# Designing a minibinder against a barstar domain protein

The target was a barstar (barnase inhibitor) domain-containing protein from Streptomycetaceae.

Target sequence: MTADFPRELVDKLSRAGFKFLEVVETRDDLVPYLVARYATYLQAEDGRWDVVIKHDEPNLGARFNAEWERAAQECGLFSTTSDGRREFLLGLDILTDVSNEEDEEDSHSYRWVRVQLCDEWDVAGAGCASGLFGAGENNPSFAATSLNGDVVMVAGYWQVGIGFTVASHPERIATLREHAKRIASYDHVEPAQWQWAERWLSQCQGR

Starting binder: MTQEEFIDKMFEAQEELEEAIENGLSAKEAYEMIKEHKKEYKKHAKGQPDSFKRIYYRFIDDAYAFVDFHQP

All structures and outcomes described here were predicted by computation, and none was measured.

1. The first variant made the mutations K38S and D62S. Binder K38 had formed a salt bridge with target E105, while D62 had paired with target R37 and hydrogen bonded to S141. The change was computed to be neutral, so the starting design remained the running best. S38 had no steady partner and S62 only grazed the target, suggesting that neither salt bridge was essential at this stage.

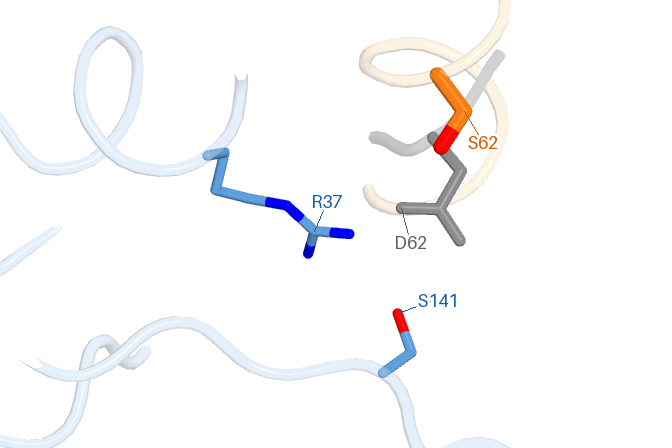
D62S beside target R37 and S141, with the old side chain in gray, the new one in orange and target residues in blue. Throughout, dashed lines are the polar contacts of just the one model drawn; the text goes by what most predictions agree on, which may be fewer bonds.

2. Next came Q3K and K35T. Binder Q3 had brushed target A129, and K35 had made no lasting contact. The computed effect was negligible, and neither mutation was kept. The new residues were just as loosely involved, as might be expected at the margin of an interface.

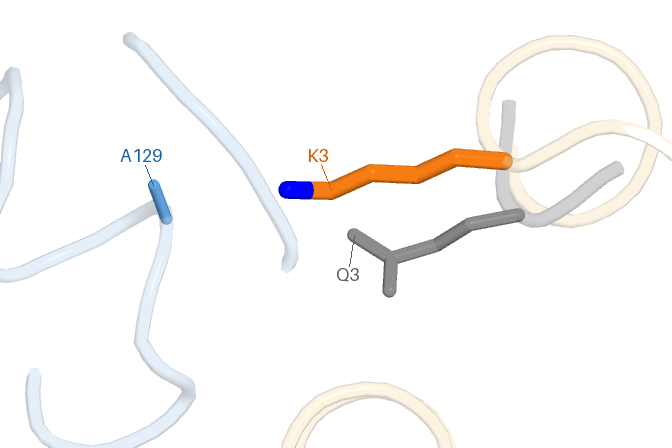
Q3K near target A129.

3. Q3V and K39I replaced binder residues that had lightly touched target A129 and E102, respectively. This pair was also computed to be neutral and was left behind. Neither hydrophobic side chain settled against the target, and the faint contacts they gave up had probably contributed little.

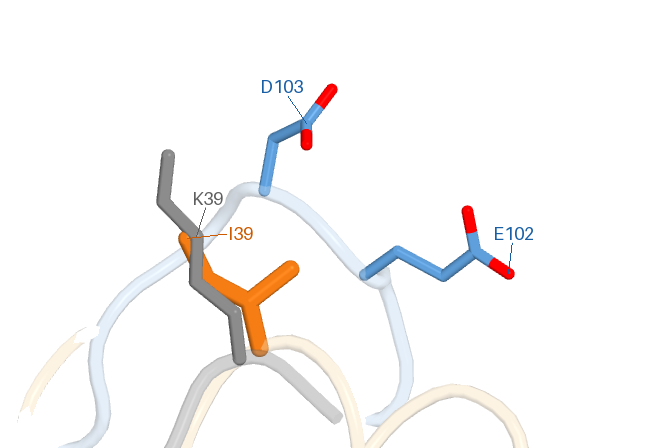
K39I with target E102 and D103.

4. F59S and A65S put serines into the binder's third helix. F59 had rested on target A135, while A65 had skimmed target R37, Y38 and Y41. The variant was computed to be strongly favorable and became the running best. S59 had no steady target contact, but S65 sat against target Y38, and binder D50 and K53 gained contact with target L95. Removing the bulky ring may have let the helix seat better, though the two mutations were not tested separately.

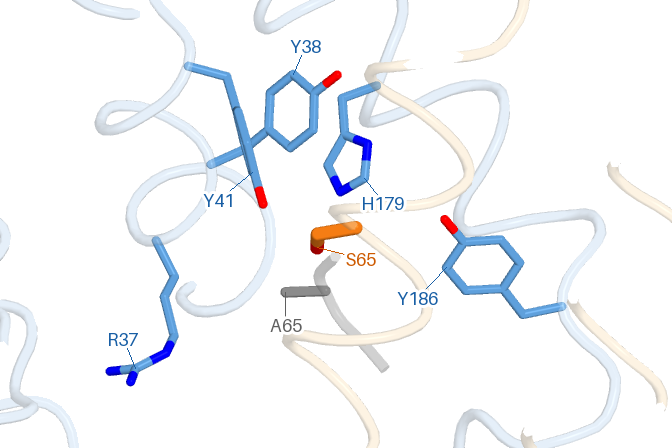
A65S among target R37, Y38, Y41, H179 and Y186.

5. A45Y was paired with R54I. Binder A45 had lacked a regular partner, whereas R54 had lain against target L9 and L95, formed a salt bridge with E8 and hydrogen bonded to the D93 backbone. Computed to be unfavorable, the pair was dropped. The binder shifted, with I54 meeting target G131, G134 and A135, and Y45 just reaching target D106. Isoleucine has neither the reach nor the hydrogen bond donors of arginine, which may explain the decline.

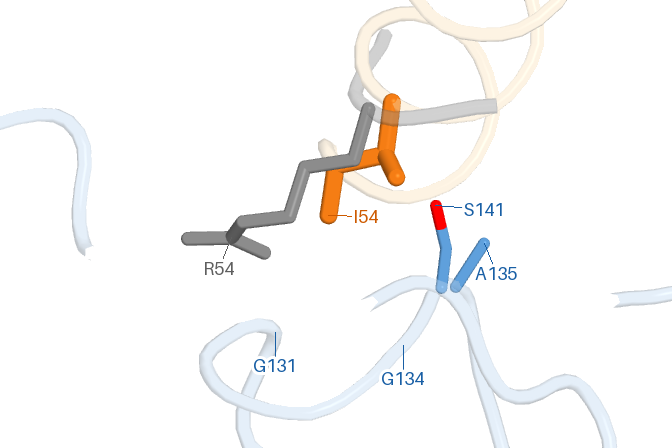
R54I with target G131, G134 and A135, the old binder overlaid on the new pose.

6. The next mutations were K38F and K53R. Binder K38 had only fleeting contact with target E105 and H188, while K53 had touched target L95 and formed a salt bridge with D106. They were computed to make little difference, and the running best stood. F38 found no stable partner. R53 reproduced the lysine's contacts, so either long, positive side chain appeared to serve.

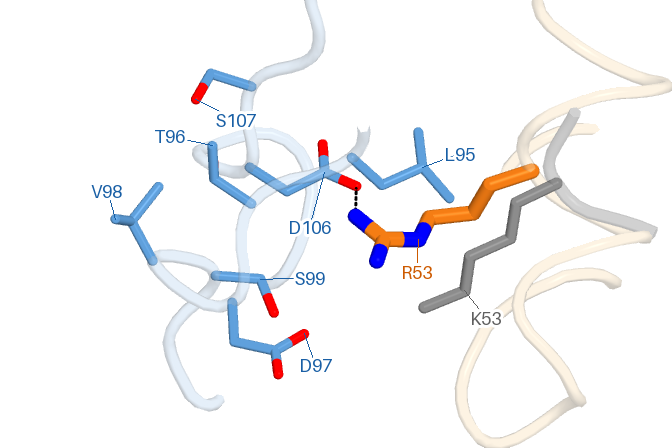
K53R beside target L95, V98 and D106.

7. R54K, F66Y and F69I came together. Binder R54 had held the backbone of target D93, F66 had leaned on target Y41, and F69 had contacted target Y38 and Y41. This set was computed to be strongly unfavorable and was discarded. The binder moved, leaving K54 only glancing off target G131 and Y66 off Y41. I69 still met both tyrosines but lost a backbone hydrogen bond to Y38. Positive charge alone may be insufficient at position 54, although losing the ring at 69 could also have mattered.

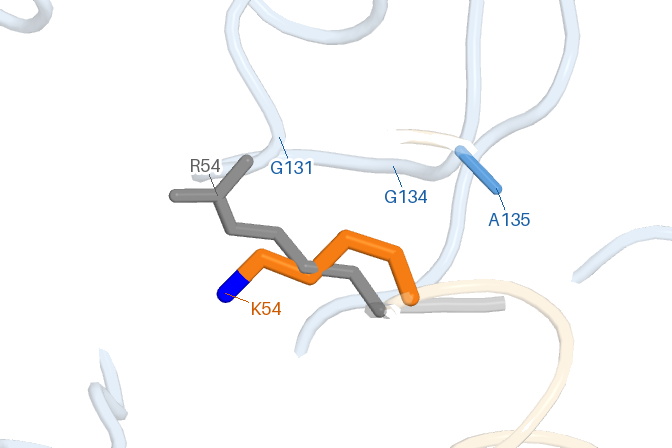
R54K with target G131, G134 and A135, the old binder overlaid on the new pose.

8. This variant combined S51E, Y57K and F66Y. Binder S51 had grazed target K12 and S130, Y57 had lain against target L95, D106 and H108, and F66 against Y41. The result was computed to be favorable, and all three mutations entered the running best. E51 formed a salt bridge with target K12, despite the like charge of nearby E8. K57 paired with target D93 and hydrogen bonded to the S107 backbone. These complementary charges seemed a likelier source of the gain than Y66, which scarcely reached target Y41.

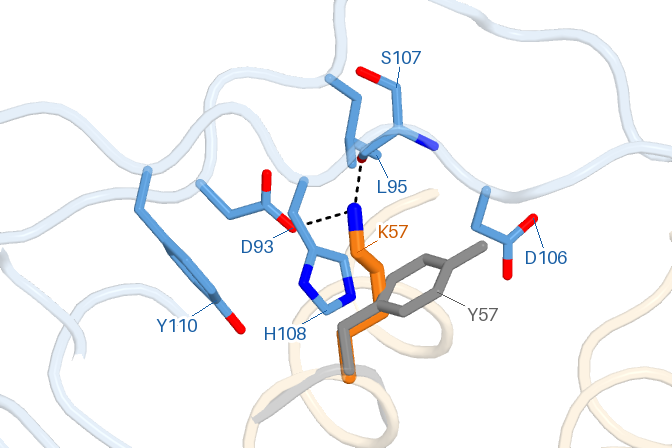
Y57K among target D93, L95, D106, S107 and H108.

9. I7V and F69Y altered binder residues that had rested on target A135 and Y41, respectively. The pair was computed to be favorable and was carried forward. Both contacts survived, Y69 added a hydrogen bond to target Q43, and binder R58 gained one to the backbone of target S141. Tyrosine plausibly helped by keeping the ring and adding a hydroxyl, though V7 may have contributed.

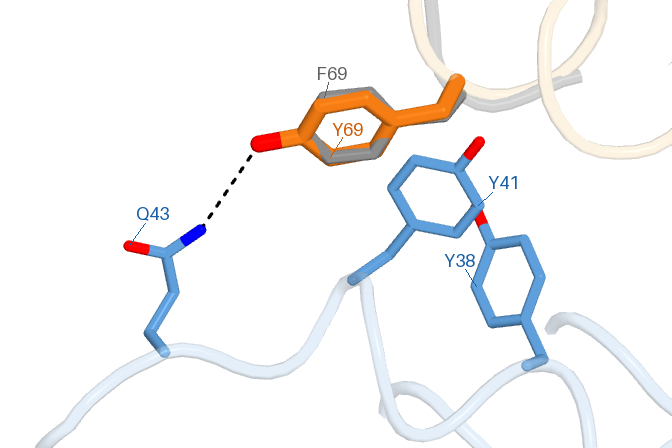
F69Y with target Y38, Y41 and Q43.

10. K38Q, Y56I and D61S followed. Target D106 had formed a salt bridge with binder K38 and a hydrogen bond with Y56, while binder D61 had touched target L34 and hydrogen bonded to H108 and Y110. The computed outcome was strongly unfavorable, leaving the running best unchanged. Q38 and I56 lost hold of the target, and S61 kept only the bond to Y110. Stripping away these polar contacts together was the likely cost.

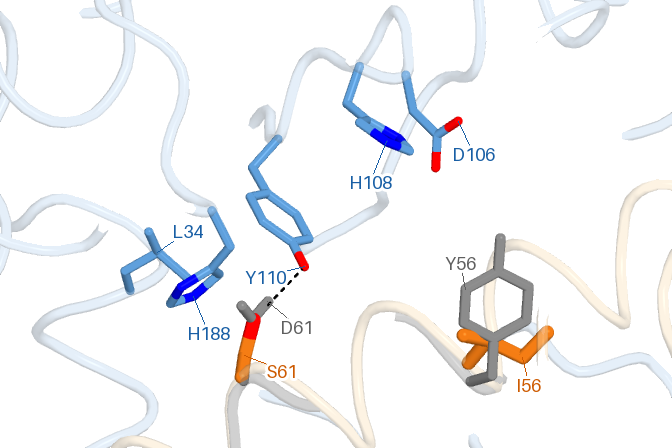
D61S and Y56I with target L34, D106, H108 and Y110.

11. F11M and I55V exchanged hydrophobic side chains where the binder had met target Y157 and A135. The variant was computed to be about level with the running best and was not adopted. M11 and V55 kept those same partners, suggesting that both sites tolerated some variation in size and shape.

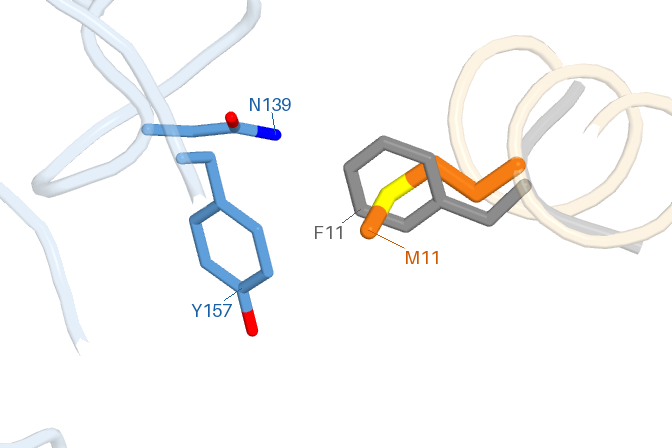
F11M near target N139 and Y157.

12. V7K and Y56F were tried next. Binder V7 had sat against target A135, and Y56 had hydrogen bonded to target D106. Together they were computed to be unfavorable, and both were set aside. K7 bonded to the A135 backbone, but F56, lacking a hydroxyl, made no steady contact, and binder K38 lost its salt bridge to D106. As in variant 10, a looser hold on D106 was a plausible cause, though the new charge at position 7 could have shared the blame.

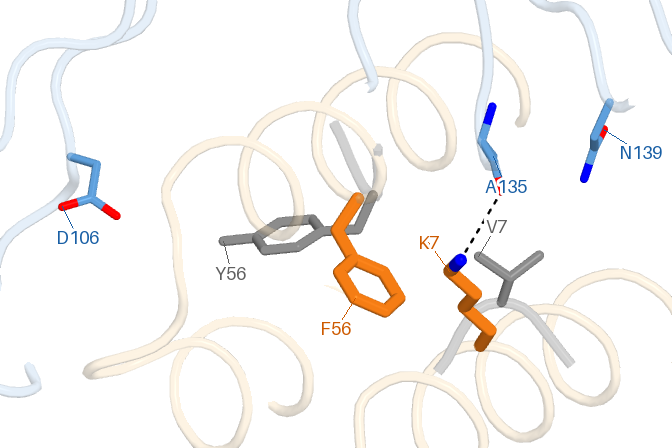
V7K and Y56F with target D106, A135 and N139.

13. Another variant carried F11Y, R58Y and D62E. Binder F11 had touched target Y157, and D62 had paired with target R37. Binder R58 had hydrogen bonded to the backbones of target G131, G134 and S141. The combination was computed to be strongly unfavorable and went no further. In a shifted pose, Y11 gained a hydrogen bond to target N139, but Y58 and E62 hardly engaged the target. Since D62 had been expendable in variant 1, the loss of arginine's backbone network was the leading suspect.

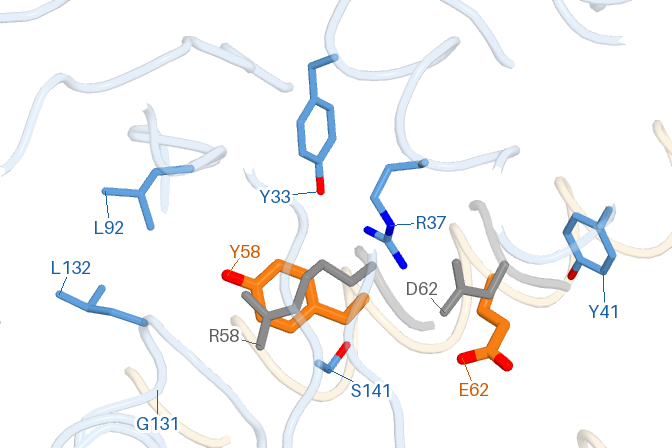
R58Y and D62E among target R37, Y41, G131 and S141.

14. K42R, D61T and H70L were introduced together. Binder K42 had engaged target D106 and the E104 backbone, D61 had bonded to target H108 and Y110, and H70 had brushed target Y41. The computed effect was strongly unfavorable, so the running best stayed. R42 added bonds to the backbones of target E101 and E102, L70 had no steady contact, and T61 retained only the Y110 bond. The echo of variant 10 suggested that a hydroxyl could not stand in for the carboxylate at position 61.

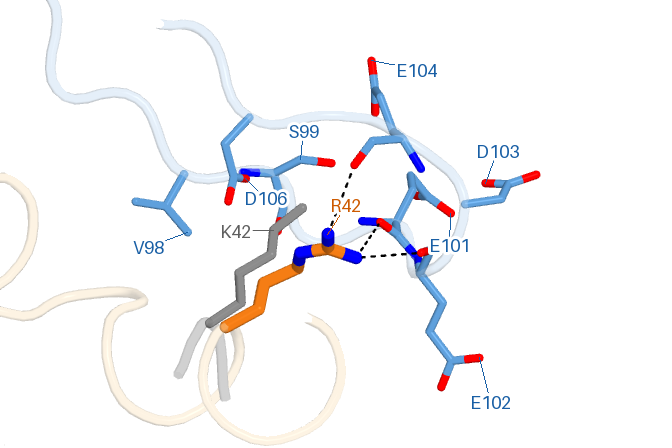
K42R beside target E101, E102, E104 and D106.

15. V7I was combined with D68N and Y69L. Binder V7 had contacted target A135, D68 had formed a salt bridge with target R182, and Y69 had engaged target Y41 and Q43. This variant was computed to be strongly unfavorable and was rejected. The binder repositioned, with I7 only skimming target A135, N68 bonding to target H188, and L69 lying against target Y38, Y41 and H179. These contacts apparently did not make up for the lost R182 salt bridge and Q43 hydrogen bond.

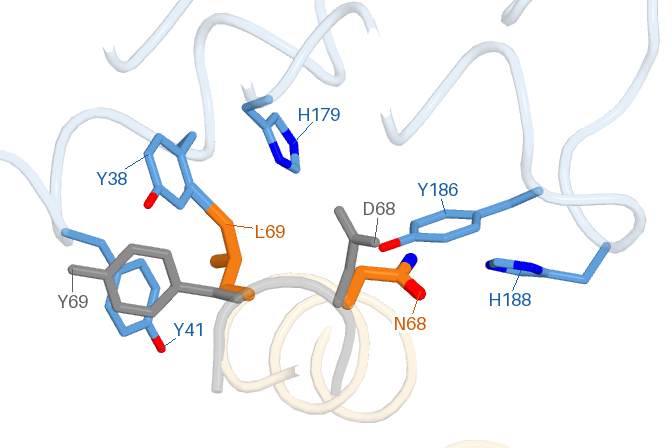
D68N and Y69L with target Y38, Y41, H179, Y186 and H188, the old binder overlaid on the new pose.

The best design overall was variant 9, which carried I7V, S51E, Y57K, F59S, A65S, F66Y and F69Y. It was computed to be strongly favorable relative to the start, and its interface was predicted with confidence.

Final binder: MTQEEFVDKMFEAQEELEEAIENGLSAKEAYEMIKEHKKEYKKHAKGQPDEFKRIYKRSIDDAYSYVDYHQP

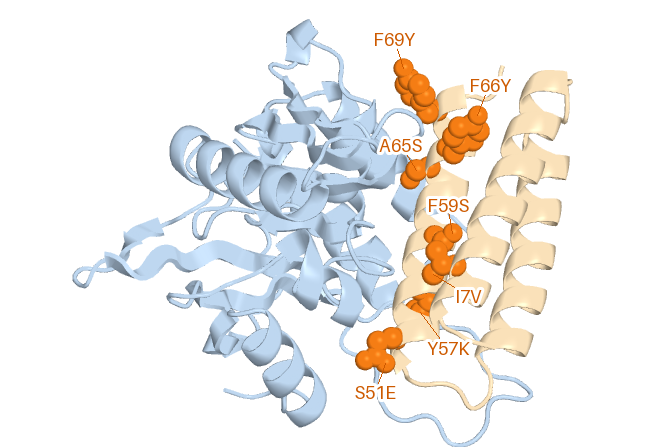
The final complex, with the target in pale blue, the binder in pale orange and side chains that differ from the start as orange spheres.

For this target, the predictions favored a binder whose third helix supplied well-matched polar side chains. Arginines at 54 and 58 reached the target backbone, and aspartate at 61 bonded to target H108 and Y110. Tyrosine suited position 56, facing target D106, and position 69, facing target Y41 and Q43. Binder E51, K57 and D68 complemented target K12, D93 and R182, while small serines at 59 and 65 were favored as a pair. Hydrophobic residues at 7, 11 and 55 covered target A135 and Y157, and lysines at 38 and 42 added contacts with D106.

The predictions disfavored variants that replaced binder R54, R58 or D61, removed the hydroxyl at 56, or put an aliphatic side chain at 69, even when new contacts appeared elsewhere. Because the mutations always came in groups, each of these single-position preferences remains an inference.